Researcher: How does a nanobody grip a helical surface that mixes charged and amide side chains with small hydrophobic patches? The target is an AsnC/Lrp ligand binding domain-containing transcription regulator from Streptomyces albiflavescens.

The target sequence: MRQLEEAGVIRGYRELIDPATVGRSLRVFAGVRLMRHTRANVVAFERGVTQLPEVVACHHITGNFAYLLQVEVADLPAYEDFHANQLASLPGVATVTSYVTMKTLSADPT

The starting nanobody: QVQLVESGGGLVQAGGSLRLSCAASGSISSNDILGWYRQAPGKQRELVAAIFDKHETEYADSVKGRFTLSRDNAKNTVYLQMNSLKPEDTAVYYCNVFRGISYWGQGTQVTVSS

In silico complex, binder last:
């Protein structure tokens, strides 16, 4: 079936799903500092963050933050609720610094 | 929704022991992260002890060897056995259950006199 391959639509189908259609139109990057960089805080945090489906990626990074989270939620009020009740309450967390996406300049529509 | 009730706090002399209990209003799951935090006046809240996956425990360095965290899933209760207490252990102790969101108890005061 050459027409399906030539359309290219099949290969890009998942990439064209608008995050807004699944309630995830707002992307926030969150820098996390732990209370202390100790085994207790690291283990507690990492176990906790795996329970949050809004966190689509969690990176252990160098620099002033221990972790950088990629968070996807419906809108800013949803992020406020998520931040106050779930992010800030993660085990071992001292602070969360949020970087709300204002504009994405990528040509990739995902 | 989980409600938590702490008990067992009080005044104790240095070197003494206390056992804190935290009763939960619902079933405690193996995926729950159970812990005790404390906050002394003018200080930030700190993690004292946490238990995961039934048996895996972690403790703050300042309490290792003196405090023991345990759970009784049949009674939906978490315990913190505190031995060899020191004046710097004086704080309000809070039970916490993390299940995607944190549930906190009301806190119980522990005061260790010198």
């Amino acid at each position: 079936m050459r027409q399906l391959e030539e359309a290219g639509v099949i290969r890009g189908y998942r990439e064209l799903i608008d995050p807004a259609t699944v309630g995830r139109s707002l992307r926030v990057f969150a820098g996390v500092r732990l209370m202390r960089h100790t085994r207790a805080n690291v283990v507690a945090f990492e176990r906790g963050v795996t329970q949050l489906p809004e966190v689509v990626a969690c990176h252990h990074i160098t620099g002033n933050f221990a972790y950088l989270l990629q968070v996807e939620v419906a809108d800013l009020p949803a992020y406020e609720d998520f931040h106050a009740n779930q992010l800030a309450s993660l085990p071992g967390v001292a602070t969360v610094t949020s970087y709300v996406t204002m504009k994405t300049l990528s040509a990739d529509p995902t | 929704q989980v409600q938590l009730v702490e008990s067992g706090g009080g005044l104790v002399q240095a070197g003494g022991s206390l056992r804190l209990s935290c009763a939960a209003s619902g079933s405690i799951s193996s995926n729950d992260i159970l812990g005790w935090y404390r906050q002394a006046p003018g200080k930030q809240r700190e993690l004292v002890a946490a238990i995961f996956d039934k048996h895996e425990t972690e403790y703050a360095d300042s309490v290792k060897g003196r405090f023991t965290l345990s759970r009784d899933n049949a009674k939906n209760t978490v315990y913190l056995q505190m031995n060899s207490l020191k004046p710097e252990d004086t704080a309000v102790y809070y039970c916490n259950v993390f299940r995607g969101i944190s549930y906190w108890g009301q806190g119980t005061q522990v005061t260790v006199s010198s």

Modeller: All structures and binding effects here are computed, not measured. Numbering runs sequentially along each chain, without an antibody scheme. The nanobody's CDR2 loop faces the target helix carrying Arg39, Val43 and Arg47, while CDR3 lies against target Gln51 and the stretch from Asn85 to Pro91.

Researcher: What does F52W/D53E/Y59V do to the starting nanobody?

Modeller: It gives a far poorer predicted binder. In CDR2, Phe52 packs on target Val43, Ala44 and Arg47, whereas Trp loses Ala44. Glu53 keeps the salt bridge to target Arg47, and position 59 only grazes target Ala40 either way. Tryptophan may fit badly, but three simultaneous replacements leave the cause open.

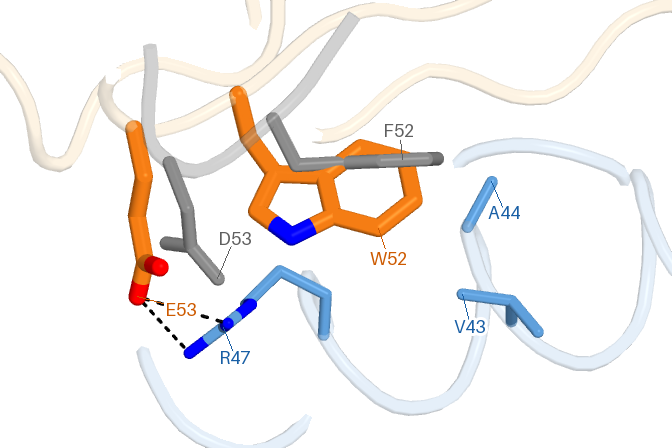
F52W and D53E beside target Val43, Ala44 and Arg47, with old side chains gray, new ones orange and target residues blue. Here and below, any dashes link polar atoms that lie close in one sampled model; the description keeps to bonds found in a majority of the models.

Researcher: And I33L/F98E?

Modeller: That is far inferior by the score, with no reliable pose. Ile33 in CDR1 and Phe98 in CDR3 normally share target Pro91, and the ring also covers Gly48, Gln51, Ser89 and Leu90. Burying a carboxylate there is probably costly, though Leu33 may contribute.

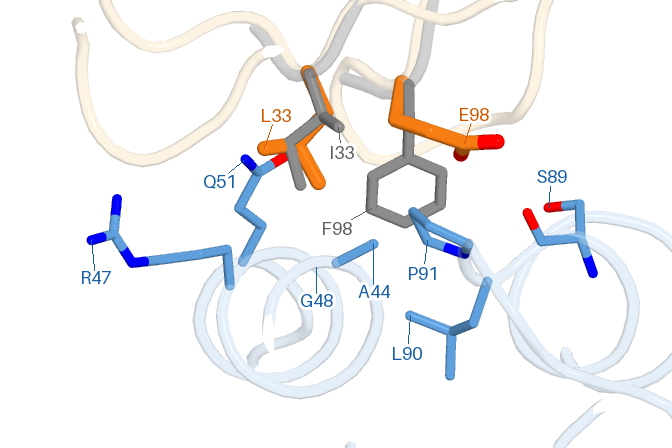
I33L and F98E laid onto the earlier pose, near target Arg47, Gln51 and Pro91.

Researcher: How does D53I/I101N fare?

Modeller: It is a much poorer predicted binder, and its placement is uncertain. Isoleucine cannot reproduce Asp53's salt bridge to target Arg47, and asparagine offers less nonpolar surface than Ile101 lays against target Asn85 and Gln86. Either loss could matter.

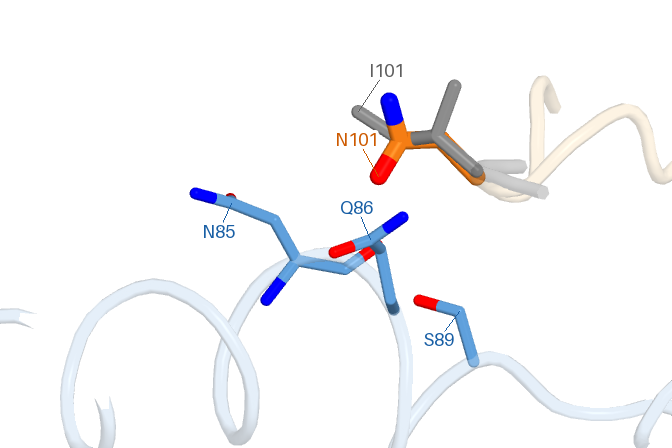
I101N near target Asn85, Gln86 and Ser89.

Researcher: What about Y59L/I101R?

Modeller: This is a better predicted binder and becomes the current lead. Leu59 still only brushes target Ala40. Arg101 packs on target Asn85 and Gln86 as isoleucine does, plausibly suiting those amides with its long chain and polar tip. The nanobody's Ser102 also gains a backbone hydrogen bond to target Ser89. Neither replacement can take sole credit.

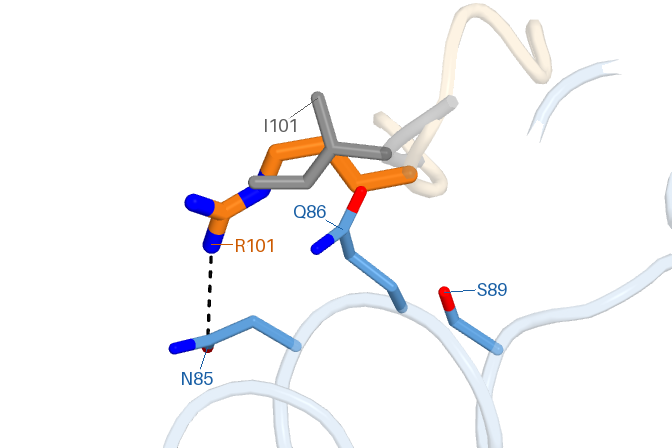
I101R near target Asn85, Gln86 and Ser89.

Researcher: On that lead, what follows from F52W/F98I/G100N?

Modeller: The result is far inferior by the score, and the pose changes. Trp52 shifts toward target Arg39 and Ala40, while Ile98 reaches only Ala44 and Pro91. Asn100 lacks glycine's backbone hydrogen bond to target Gln51. Losing the broad ring at 98 may help unseat the loop.

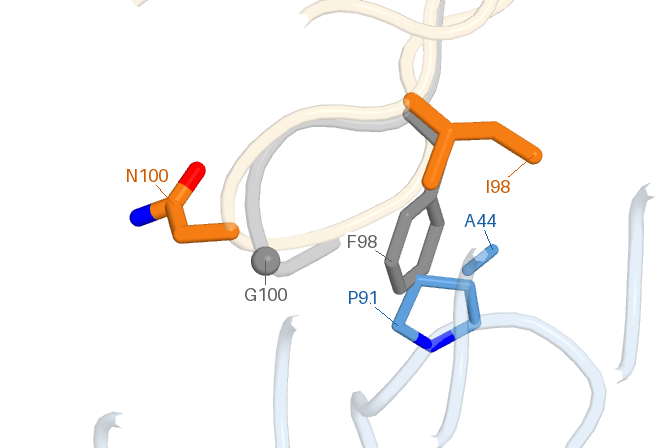
F98I and G100N near target Ala44 and Pro91, with the old binder laid onto the new pose.

Researcher: And G100Y alone?

Modeller: It is superior by the score and becomes the current lead. Tyr100 keeps the backbone hydrogen bond to target Gln51 and adds one to Gln86. It also packs on target Leu52, Glu54 and Gln86, and hydrogen-bonds to Glu54. The ring and hydroxyl reach surface that glycine cannot, apparently outweighing Arg101's lost packing on target Gln86.

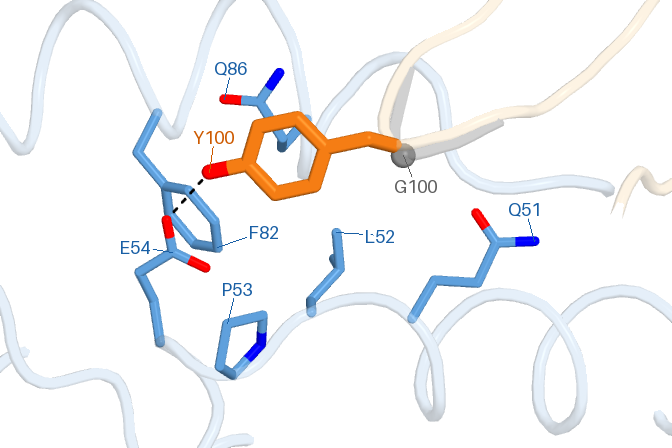
G100Y among target Gln51, Leu52, Glu54 and Gln86.

Researcher: What happens with F52W/S102Q?

Modeller: We get a far poorer predicted binder without a dependable pose. In the lead, Ser102 in CDR3 packs on target Ser89 and hydrogen-bonds to its backbone, a short reach that glutamine may overshoot. Tryptophan could also crowd the target helix, though it never appears alone.

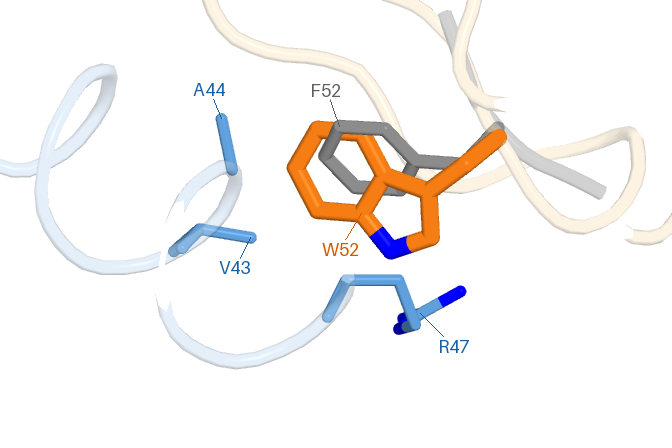
F52W laid onto the earlier pose, beside target Val43, Ala44 and Arg47.

Researcher: How about L59Q/Y100S?

Modeller: By the score it is far inferior. Ser100 retains only the backbone bond to target Gln51, giving up Leu52, Glu54 and Gln86, and the nanobody's Ser102 stops packing on target Ser89. Position 59 remains marginal, so the missing ring is the likelier cause.

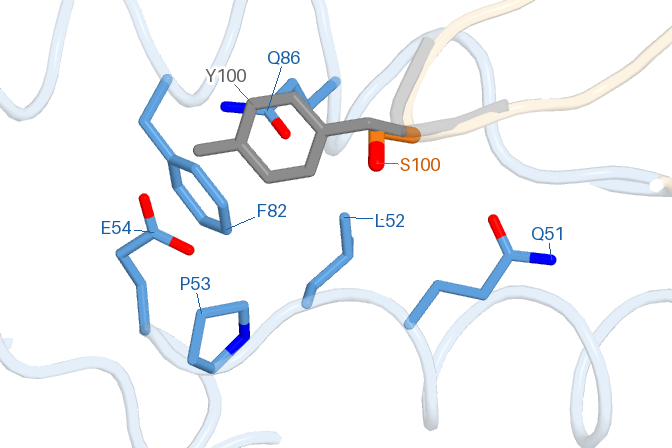
Y100S near target Gln51, Leu52, Glu54 and Gln86.

Researcher: And Y100A/S102H?

Modeller: That makes a much poorer predicted binder, with no settled placement. Alanine cannot span to target Glu54 as tyrosine does, and histidine puts a ring where serine sits close to target Ser89. Both plausibly hurt.

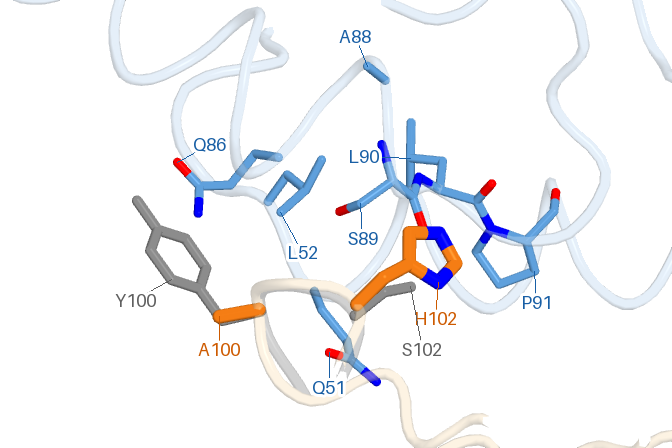
Y100A and S102H laid onto the earlier pose, near target Gln51, Gln86 and Ser89.

Researcher: What does I33L do by itself?

Modeller: It is far inferior by the score, and the pose becomes unreliable. Ile33 packs on target Arg47 and Pro91. Leucine has the same size but branches farther from the backbone, so shape seems to matter here. This also means the earlier I33L/F98E result cannot simply be blamed on glutamate.

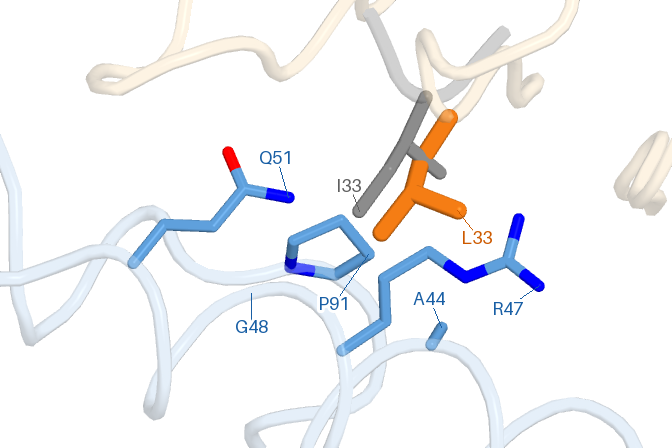
I33L near target Arg47 and Pro91.

Researcher: The next round is E56I. How does it compare?

Modeller: It is about level by the score, so the current lead stays. Glu56 in CDR2 forms a salt bridge with target Arg47, while Ile56 makes no lasting contact. That bridge looks dispensable, perhaps because the nanobody's Asp53 pairs with the same arginine.

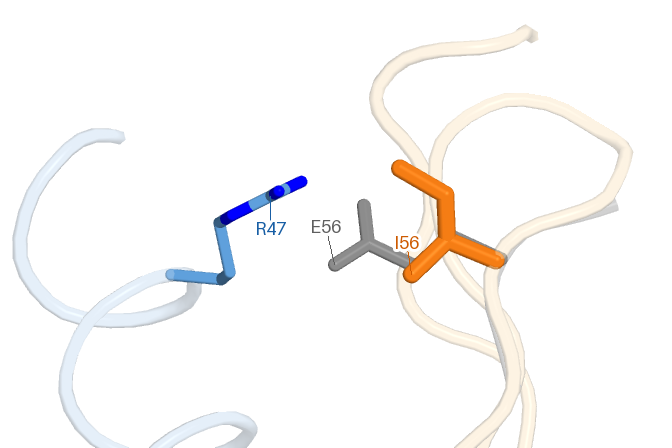
E56I beside target Arg47.

Researcher: What about F52L/E58V/L59Y?

Modeller: The combination is a better predicted binder and becomes the current lead. The nanobody's Leu52 keeps phenylalanine's contacts with target Val43, Ala44 and Arg47. Val58 still packs on target Ala40 and Val43 but gives up glutamate's packing and salt bridge with Arg39. The restored Tyr59 barely meets the target. Compact aliphatic groups may suit this helix face, though no single replacement is isolated.

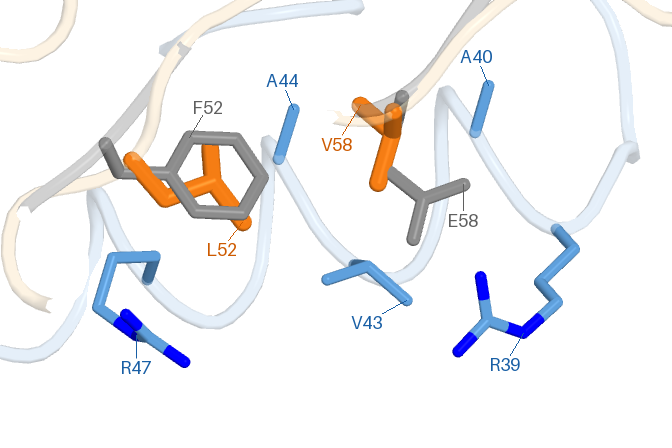
F52L and E58V along target Arg39, Ala40, Val43, Ala44 and Arg47.

Researcher: From there, what does S102D do?

Modeller: It produces a far poorer predicted binder with no trustworthy pose. Serine's hydroxyl can donate a hydrogen bond to the backbone of target Ser89. Aspartate cannot, and its charge may be unwelcome beside a backbone carbonyl.

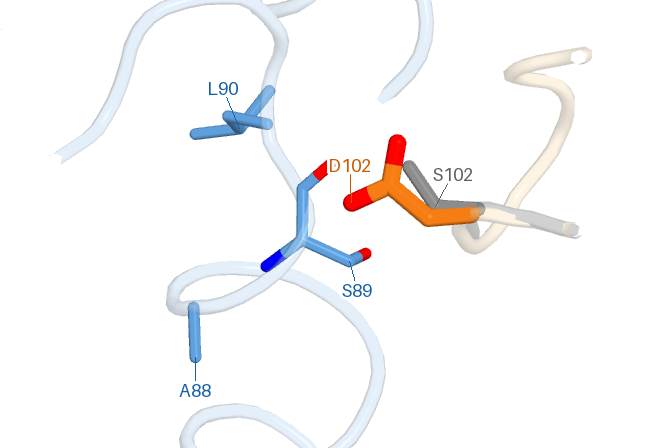
S102D laid onto the earlier pose, near target Ala88, Ser89 and Leu90.

Researcher: And F98Y/R101L/S102L?

Modeller: This is far inferior by the score and cannot be placed with confidence. Tyr98 adds a hydroxyl to a closely packed ring. Leucines cannot supply the side-chain hydrogen bonds that the lead's Arg101 and Ser102 offer target Asn85 and Ser89. The effects are not separable.

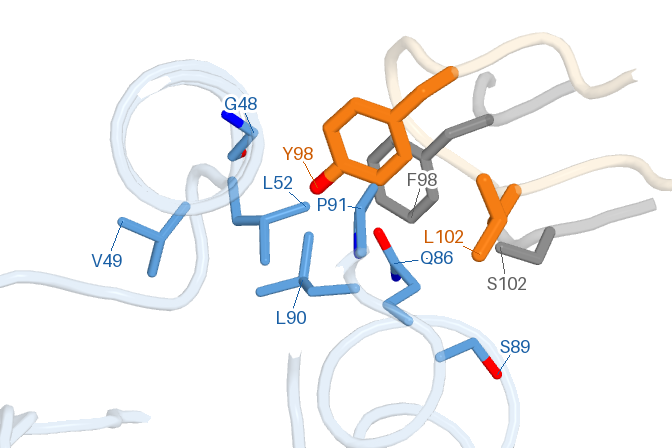
F98Y and S102L near target Gly48, Ser89, Leu90 and Pro91.

Researcher: How does Y100N/S102R fare?

Modeller: The predicted binder is much poorer, its pose unresolved. Asparagine lacks the ring that lies on target Leu52 and Gln86, and arginine is probably too long for serine's place against target Ser89.

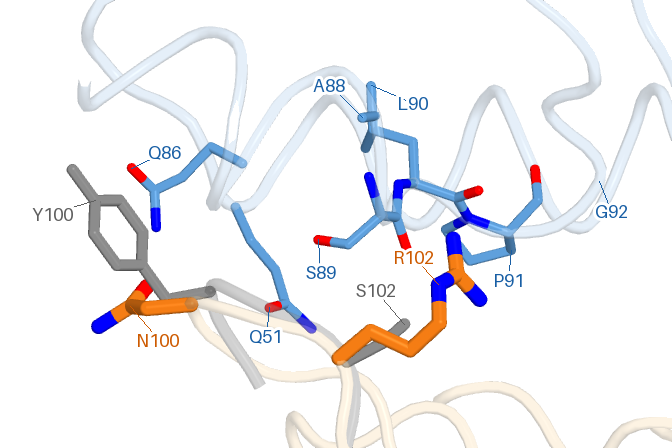
Y100N and S102R laid onto the earlier pose, near target Gln51, Gln86 and Ser89.

Researcher: What about I33T/R101L/S102T?

Modeller: By the score it is far inferior, again without a reliable pose. Thr33 keeps isoleucine's branching but offers target Arg47 and Pro91 less nonpolar surface. Leu101 has no polar tip for target Asn85, and Thr102 keeps a hydroxyl but adds a methyl. Any of these could be responsible.

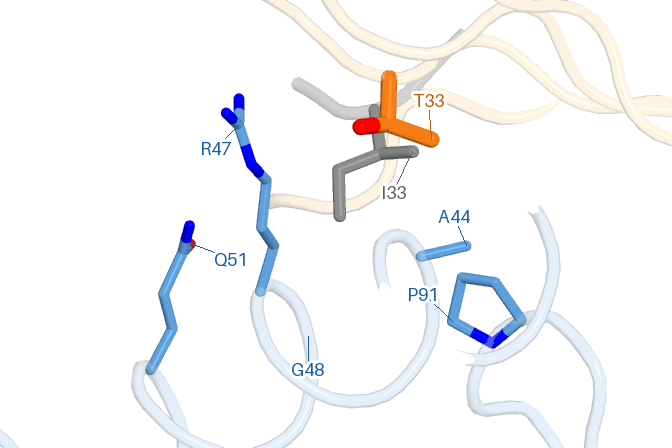
I33T near target Arg47 and Pro91.

Researcher: And Y100E/R101Q/S102H?

Modeller: It is a far poorer predicted binder, with uncertain placement. Glu100 would bring negative charge toward target Glu54, where tyrosine hydrogen-bonds. Gln101 shortens the reach to target Asn85, and His102 may crowd target Ser89. All are plausible costs.

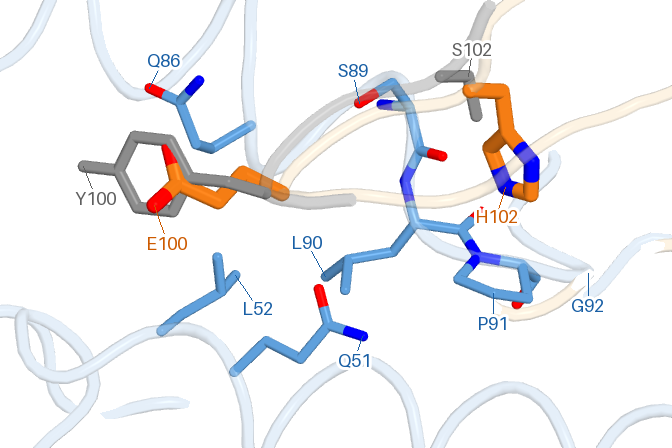
Y100E and S102H laid onto the earlier pose, near target Gln51, Leu52, Gln86 and Ser89.

Researcher: Which design is best overall?

Modeller: The lead from the F52L/E58V/L59Y round, a far better predicted binder than the start, with a confidently modelled interface. Its net changes are F52L/E58V/G100Y/I101R.

Its sequence: QVQLVESGGGLVQAGGSLRLSCAASGSISSNDILGWYRQAPGKQRELVAAILDKHETVYADSVKGRFTLSRDNAKNTVYLQMNSLKPEDTAVYYCNVFRYRSYWGQGTQVTVSS

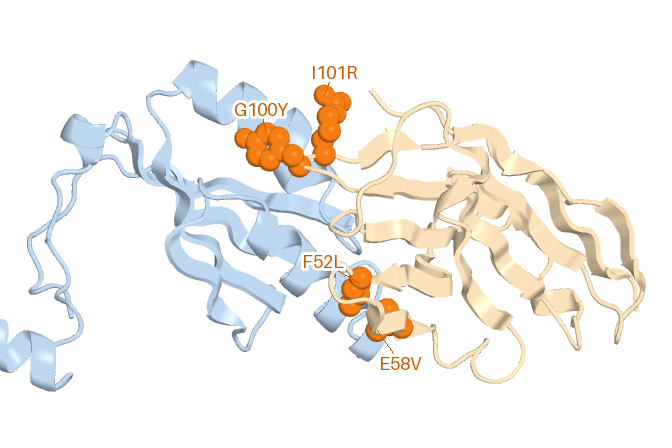
The final complex, with the target pale blue, the nanobody pale orange and the side chains that differ from the start as orange spheres.

Researcher: So what does this target want from a binder?

Modeller: The predictions favor a nonpolar center, with the nanobody's Ile33 and Phe98 around target Pro91, and compact hydrophobic side chains at 52 and 58 against the Val43 helix. Asp53 pairs with target Arg47, while the acid at 56 appears optional and position 59 makes little contact. In CDR3 they favor tyrosine at 100 reaching target Glu54, arginine at 101 beside target Asn85, and a small hydrogen-bond donor, serine, at 102.

The clearest things to avoid are leucine at 33 and aspartate at 102. Tryptophan at 52, replacing Phe98, shrinking Tyr100 and enlarging Ser102 also look unfavorable in the predictions, although that evidence comes from combined replacements.